User: The target is the co-chaperonin GroES from Bacteria candidate phyla: MTNKAQLTPLEDHILIEAIEEENKTRSGILLPDNKEKPSKGRVVAVGNGKILDNGNRAPIDVKVGDIVYFTKYAPDELDVDGTKYLVIKQSSILAKQ
The starting antibody Fv, numbered sequentially along each chain, is: VH: EVQLQQSGAELVRPGALVKLSCKASGFTSTSGFTHWVKQRPEQGLELIGWIFPTTGAVIYDPKFQDKASITADTSSNTAYLQLSSLTSEDTAVYYCARLDLSGRFYWGQGTTLTVSS VL: DIKMTQSPSSMSASLGESVTITCKASRDISDYVSWYQQKPWKSPKTLIYYGKKLADGVPSRFSGSGSGQDYSLTISSLESDDTATYYCLQYLSSDVTFGSGTKLELK

Here is the predicted structure of the unmutated complex.
């Protein structure tokens, strides 16, 4: 393998590549009842699970390659070589398809 | 101009090992799943597996788990498919394919592998 | 594992006609379907992705439709160059799966 570093999320963090929703105006239009549409993305890495008090790890409920939904502001952004990734805790993922 | 350039045709003997390559160029993002797909003559398309080079994640279809090894070199934007213990059943065209951020698949031109005694 | 059931396996049609090829997924795939044209000894060429979006350089006489589990590719105003095998593919999962293909012959 080459000398390129790999991104590995820790504990229950999930690395996501965002999926652009249909041709939005970039405004992120809010719904009249103050609900926002969930954002979605494809999982590209998963951590080994949250470390529990007994030293064991909680399972991760999503797999690399899954499409997941999350609230717009839940993830942190990470830029790696010009590519934007989202990092989010498993508990902030609303659903998977 | 997005392009996946695959290595040239291979003629090998049974029991040999071969390593095929797929070099990506012209993508606005270096991110993406790179899939390897097998097509035997007059047959459909079979997934071998995929790699996400940035994270190193790799998955194989169970039929290929003892046959194939998928790796990548991110510094050269090249993915590799290694096939071992070759038999006549491995004679096929092998494609790489890449999903971009907009949801479009791009296909390489294919590499013909012939396993002949 | 998401199964894609493609039909018909083959068909014949005349120049200028319209044909429709279908794929049924074993579960809801939320428009994560693409369609490919493959000519003999050539790599697959993407026609449609995300259910309905036309790939760069593909004529608008190719169109995708459907939702949920049921998806279709329609080719209107058939030209002789359309003789090929067509495949659907689901990519809701990165473990992609292909339909078995539809061989289209003109005349």
């Amino acid at each position: 393998m080459t000398n390129k570093a790999q991104l590995t999320p820790l504990e229950d963090h999930i690395l996501i590549e965002a999926i652009e929703e249909e041709n939005k105006t970039r405004s992120g239009i809010l719904l009249p009842d103050n609900k926002e549409k969930p954002s979605k993305g494809r999982v590209v890495a998963v951590g080994n699970g949250k470390i529990l008090d007994n030293g064991n790890r909680a399972p991760i409920d999503v797999k690399v390659g899954d499409i997941v939904y999350f609230t717009k502001y839940a993830p942190d952004e990470l830029d790696v070589d010009g590519t934007k990734y989202l990092v989010i805790k498993q508990s902030s993922i609303l659903a998977k398809q | 101009e997005v392009q996946l350039q695959q290595s040239g045709a291979e003629l090998v003997r049974p029991g040999a090992l071969v390593k095929l390559s797929c070099k990506a160029s012209g993508f606005t993002s270096t991110s993406g799943f790179t899939h390897w797909v097998k097509q035997r003559p007059e047959q459909g398309l079979e997934l071998i597996g995929w790699i996400f080079p940035t994270t190193g994640a790799v998955i194989y279809d169970p039929k290929f788990q003892d046959k194939a090894s998928i790796t990548a070199d991110t510094s050269s934007n090249t993915a590799y498919l290694q096939l071992s213990s070759l038999t006549s059943e491995d004679t096929a065209v092998y494609y790489c394919a890449r999903l971009d951020l907009s949801g479009r698949f791009y296909w390489g031109q294919g590499t013909t592998l012939t396993v002949s005694s | 594992d998401i199964k894609m059931t493609q039909s018909p396996s083959s068909m014949s049609a005349s120049l200028g006609e319209s044909v429709t090829i279908t794929c049924k997924a074993s579960r809801d795939i939320s428009d994560y379907v693409s369609w490919y044209q493959q000519k003999p000894w050539k790599s697959p060429k993407t026609l449609i992705y995300y259910g309905k979006k036309l790939a760069d350089g593909v004529p608008s006489r190719f169109s995708g439709s459907g939702s949920g589990q049921d998806y279709s590719l329609t080719i209107s105003s058939l030209e002789s160059d359309d003789t090929a095998t067509y495949y659907c593919l689901q990519y809701l999962s990165s473990d992609v799966t292909f339909g078995s293909g539809t061989k289209l012959e003109l005349k």

Advisor: All structures and binding effects here are model predictions, so experiments might show something different.

User: Heavy T54 in CDR-H2 hydrogen-bonds to the target's L7 backbone and to Y85. Does T54→G improve, impair or maintain binding?

Advisor: It likely improves it, and this design becomes the baseline. Glycine only grazes target A5, Q6, L7 and Y85, while heavy T30 gains a hydrogen bond to target T83 and heavy S31 loses one to E17. Removing the side chain may let the loop settle more comfortably.

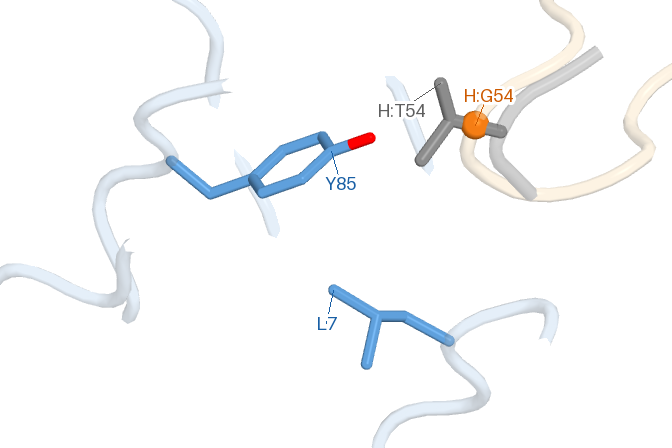
Heavy T54→G near target L7 and Y85, with the old side chain gray, the new residue orange and the target blue. Here and below, any dashes link polar atoms that lie close in one sampled model; the text goes by what most predictions agree on, which may be fewer bonds.

User: Heavy F52 rests against target E17, V44 and Y85. What is the predicted effect of F52→Y?

Advisor: Neutral, so the baseline stays. The added hydroxyl bonds to E17, but heavy T30 loses its bond to T83, perhaps cancelling the gain.

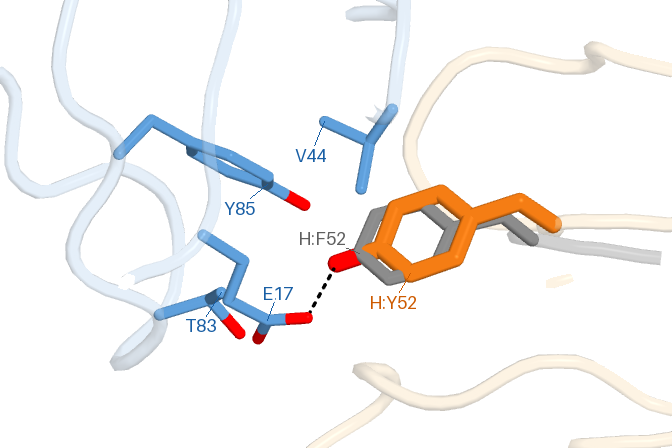
Heavy F52→Y with target E17, V44, T83 and Y85.

User: Light Y32 bonds to target K40 and touches I67. Light L92 touches target Q97, and its backbone bonds to R42. How does Y32→V with L92→Y look?

Advisor: Very poor: predicted binding deteriorates sharply. No reliable pose emerges, so the lost ring at 32 cannot be separated from the added bulk at 92.

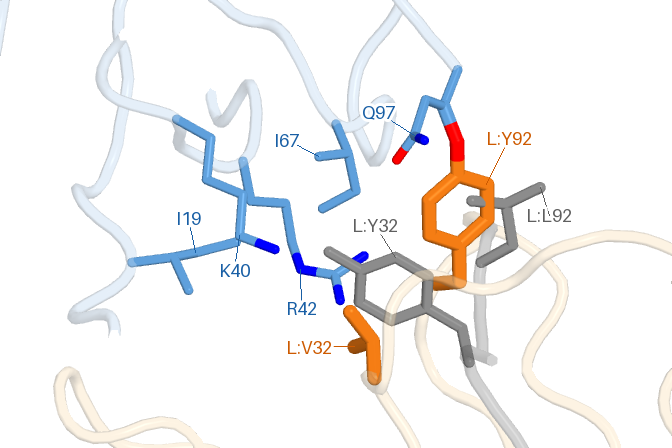
Light Y32→V and L92→Y with target I19, K40, R42, I67 and Q97.

User: Heavy G54 brushes target residues 5 to 7 and Y85. Does G54→Y make the binder less sticky?

Advisor: Yes, far less in the prediction, which finds no convincing pose. A large ring probably crowds a turn that lies close to the target.

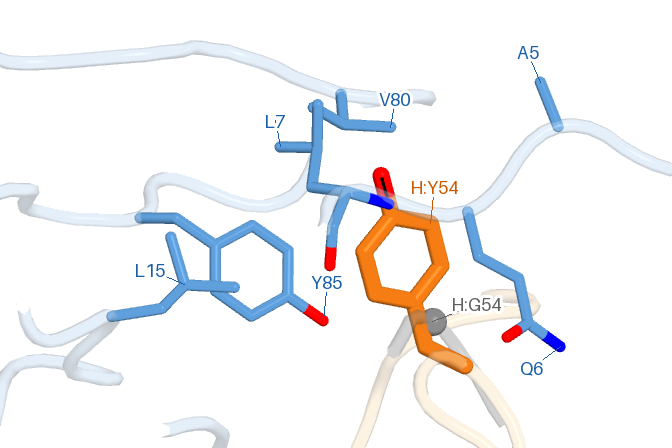
Heavy G54→Y with target A5, Q6, L7, L15, V80 and Y85.

User: Light Y32 meets target K40 and I67, and light K53 in CDR-L2 forms a salt bridge with target E22. What happens to binding with Y32→F and K53→Y?

Advisor: It likely goes up, and both replacements enter the baseline. F32 lies against target I19 and I67, and Y53 against E22, T25 and R26. Broader packing may outweigh the lost polar bonds, though either replacement could be responsible.

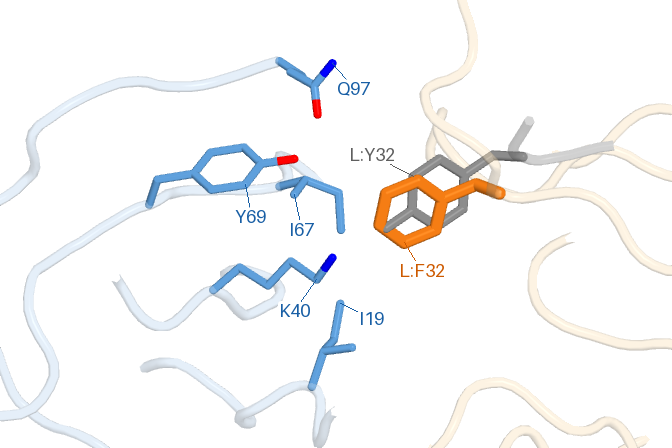
Light Y32→F with target I19, K40, I67, Y69 and Q97.

User: Heavy F52 now also touches target T83. Heavy L101 in CDR-H3 contacts target E17 and pairs backbones with E20. Does F52→Y with L101→P outperform the baseline?

Advisor: No, predicted binding is on par, and neither is kept. Proline preserves leucine's contacts. Tyrosine again bonds to E17, but its T83 contact and several others disappear, suggesting an even trade.

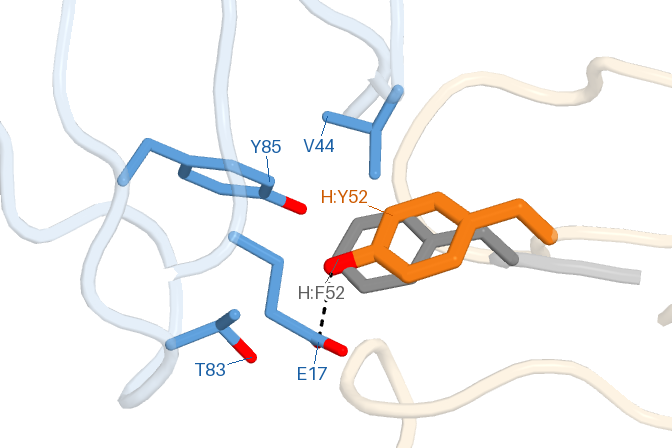
Heavy F52→Y with target E17, V44, T83 and Y85.

User: Light S30 bonds to target Q97, light D56 forms a salt bridge with K24, and light L92 meets R42, I67 and Q97. What is your estimate for S30→Y, D56→E and L92→I together?

Advisor: They likely impair binding severely. Y30 touches Q97 without the hydrogen bond, E56 makes no lasting contact, and I92 keeps R42 and Q97 but loses I67. The missing polar links may matter, but no single replacement can be blamed.

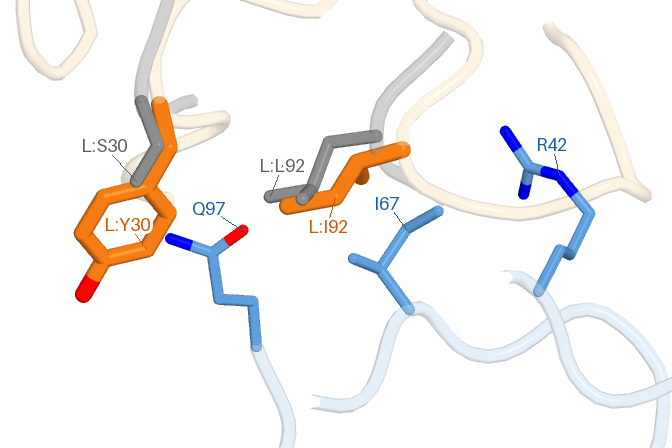
Light S30→Y and L92→I with target R42, I67 and Q97.

User: In CDR-H3, heavy D100 and G103 have no stable target contacts, while L101 meets target E17 and E20. What is the effect of D100→G, L101→P and G103→Q?

Advisor: Positive, by prediction, and all three join the baseline. G100 skims E17, P101 retains the earlier contacts, and Q103 reaches target I19. Removing a negative charge near the target's glutamates may help, as may stiffening the loop with proline, but the credit cannot be divided.

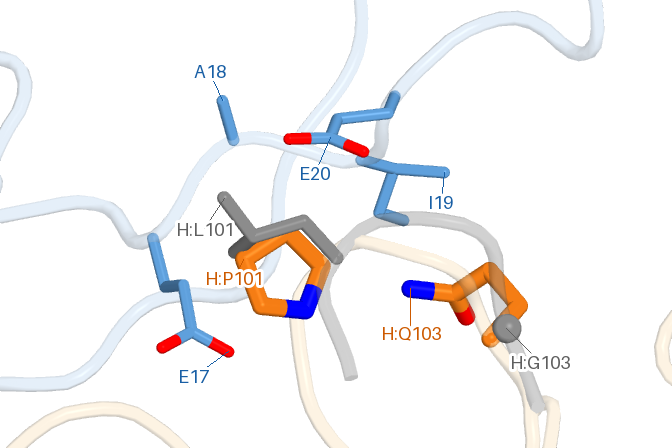
Heavy L101→P and G103→Q with target E17, A18, I19 and E20.

User: Heavy S29 in CDR-H1 just grazes target G82. How does S29→L look?

Advisor: Poor; modelled binding deteriorates. Leucine finds no steady partner, and heavy G32 and F33 lose their hold on target E17. Despite new contacts elsewhere, the larger side chain may unsettle the loop.

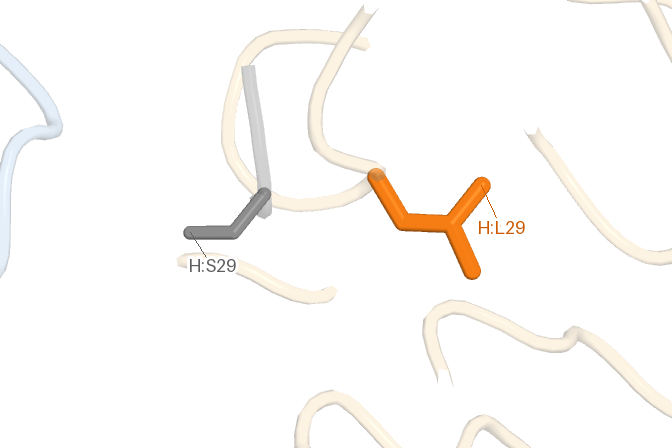
Heavy S29→L, with the old binder laid onto the new pose and no target residue close enough to draw.

User: In the current baseline, heavy G54 bonds through its backbone to target L7 and Y85. Heavy P101 meets E17 and E20, and light L92 meets R42 and Q97. With G54→W, P101→R and L92→S, is the binder less sticky?

Advisor: Yes, it is predicted to be, so the baseline stands. W54 spreads across target residues including L7, L15 and V80, and R101 forms a salt bridge with E17. However, the original backbone bonds at 54 and 92 are gone. They may be worth more than the added contacts.

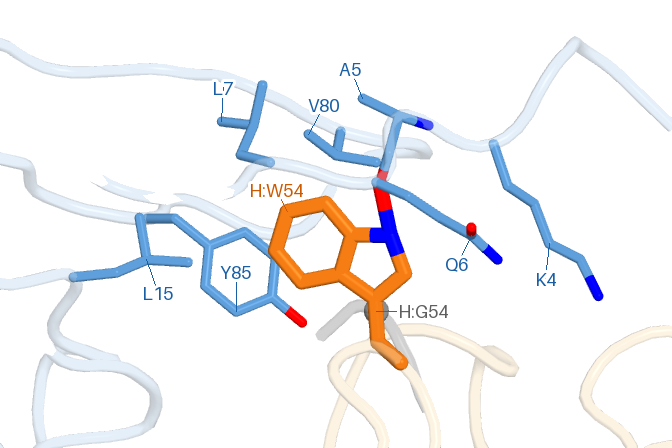
Heavy G54→W with target K4, A5, Q6, L7, L15, V80 and Y85.

User: Heavy S31 lightly touches target E17, G82, T83 and K84. What happens with S31→I?

Advisor: Binding likely goes down steeply, and no dependable pose appears. This largely polar spot may have little room for a bulky hydrophobic group.

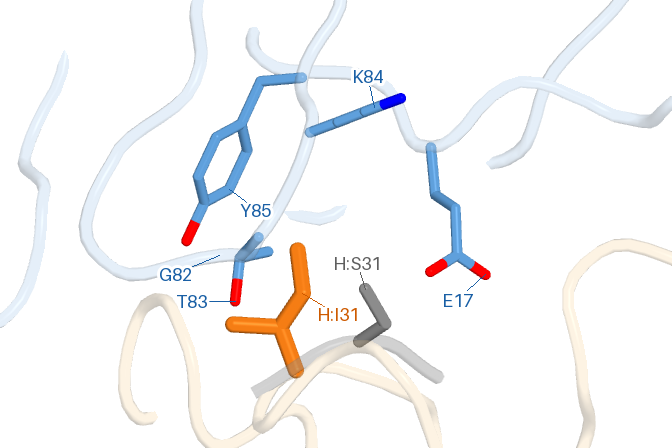
Heavy S31→I laid onto the earlier design's pose, with target E17, G82, T83, K84 and Y85.

User: Heavy T28 has no steady target contact, and light S30 bonds to target Q97. Does T28→M with S30→P outperform the baseline?

Advisor: No, it is predicted to underperform. M28 only brushes target G82, and P30 only brushes Q97. Losing serine's hydrogen bond is a plausible cause, though the heavy replacement may contribute.

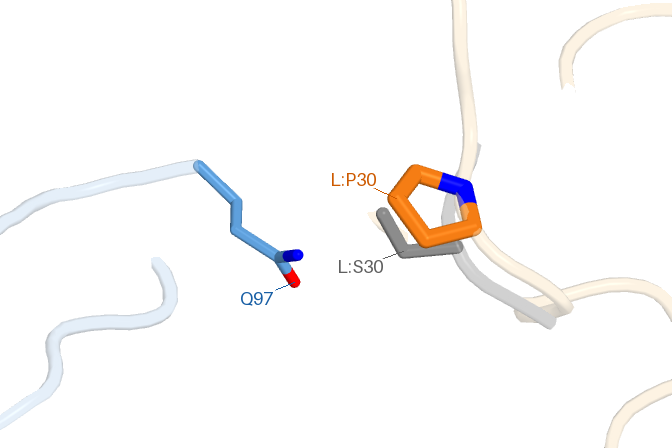
Light S30→P with target Q97.

User: Heavy S31 skims target E17 and residues 82 to 84, and heavy S102 skims E20. Do S31→M and S102→G improve, impair or maintain binding?

Advisor: They likely impair it greatly, leaving no trustworthy pose. Together with the isoleucine result, this suggests that 31 needs to stay small or polar, although G102 could share the blame.

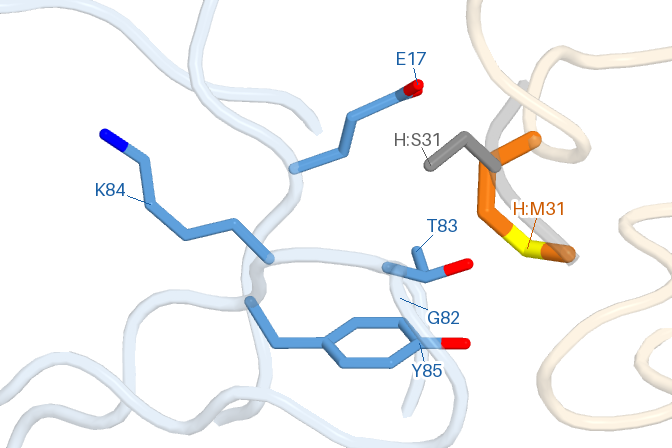
Heavy S31→M with target E17, G82, T83, K84 and Y85.

User: Heavy T30 hydrogen-bonds to target T83. What does T30→L do to predicted binding?

Advisor: The effect is negative. Leucine leans on target G82 but has no hydroxyl for T83, and heavy F33 loses contact with E17. A small polar residue seems better suited here.

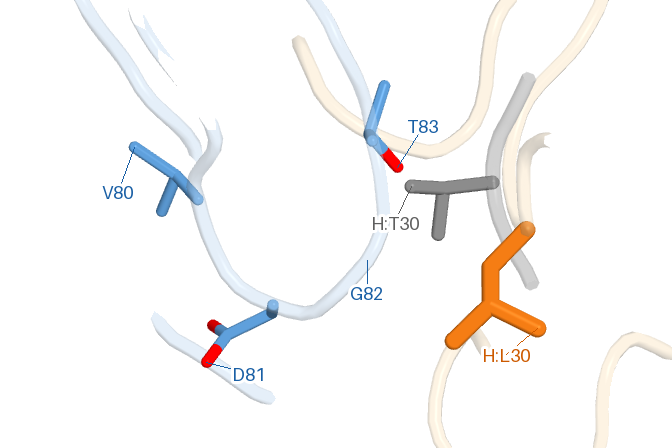
Heavy T30→L with target V80, D81, G82 and T83.

User: Light Y49 in the framework grazes target E22, light Y50 bonds to K40, and light L92 meets R42 and Q97. How do Y49→S, Y50→A and L92→F look?

Advisor: Very poor, with a large predicted drop. F92 keeps leucine's contacts and adds target I67, but S49 and A50 lose touch with the target, and heavy P101 loses its backbone bond to E20. The two tyrosines may help support CDR-H3, though their role is not isolated.

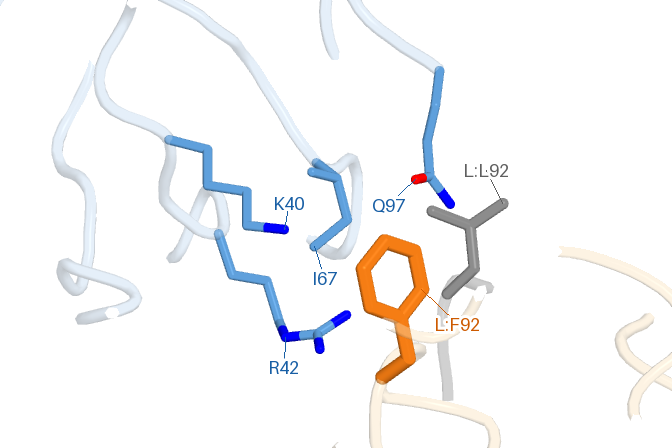
Light L92→F with target K40, R42, I67 and Q97.

User: Which design is best overall, and what does this target want?

Advisor: The best combines heavy T54→G, D100→G, L101→P and G103→Q with light Y32→F and K53→Y. It is predicted to bind far better than the start, with moderate confidence in the interface: VH: EVQLQQSGAELVRPGALVKLSCKASGFTSTSGFTHWVKQRPEQGLELIGWIFPGTGAVIYDPKFQDKASITADTSSNTAYLQLSSLTSEDTAVYYCARLGPSQRFYWGQGTTLTVSS VL: DIKMTQSPSSMSASLGESVTITCKASRDISDFVSWYQQKPWKSPKTLIYYGKYLADGVPSRFSGSGSGQDYSLTISSLESDDTATYYCLQYLSSDVTFGSGTKLELK

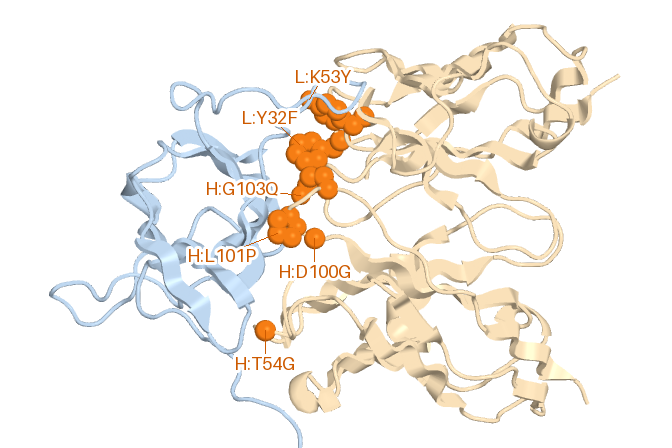
The final complex, with the target pale blue, the binder pale orange and side chains that differ from the start as orange spheres.

The predictions favor aromatic packing: heavy F33, W50 and F52 around target E17, V44, V64 and Y85, light F32 on I19 and I67, and light Y53 on E22. Backbone bonds hold heavy G54 to target L7 and Y85, heavy P101 to E20, and light Y91 and L92 to R42. Hydroxyls suit heavy 30, light 30 and light 50, facing target T83, Q97 and K40 respectively.

They also favor glycine at heavy 54 and small polar residues at heavy 29 to 31. Avoid bulky hydrophobic side chains at those positions, and be wary of giving up established hydrogen bonds just to add contacts.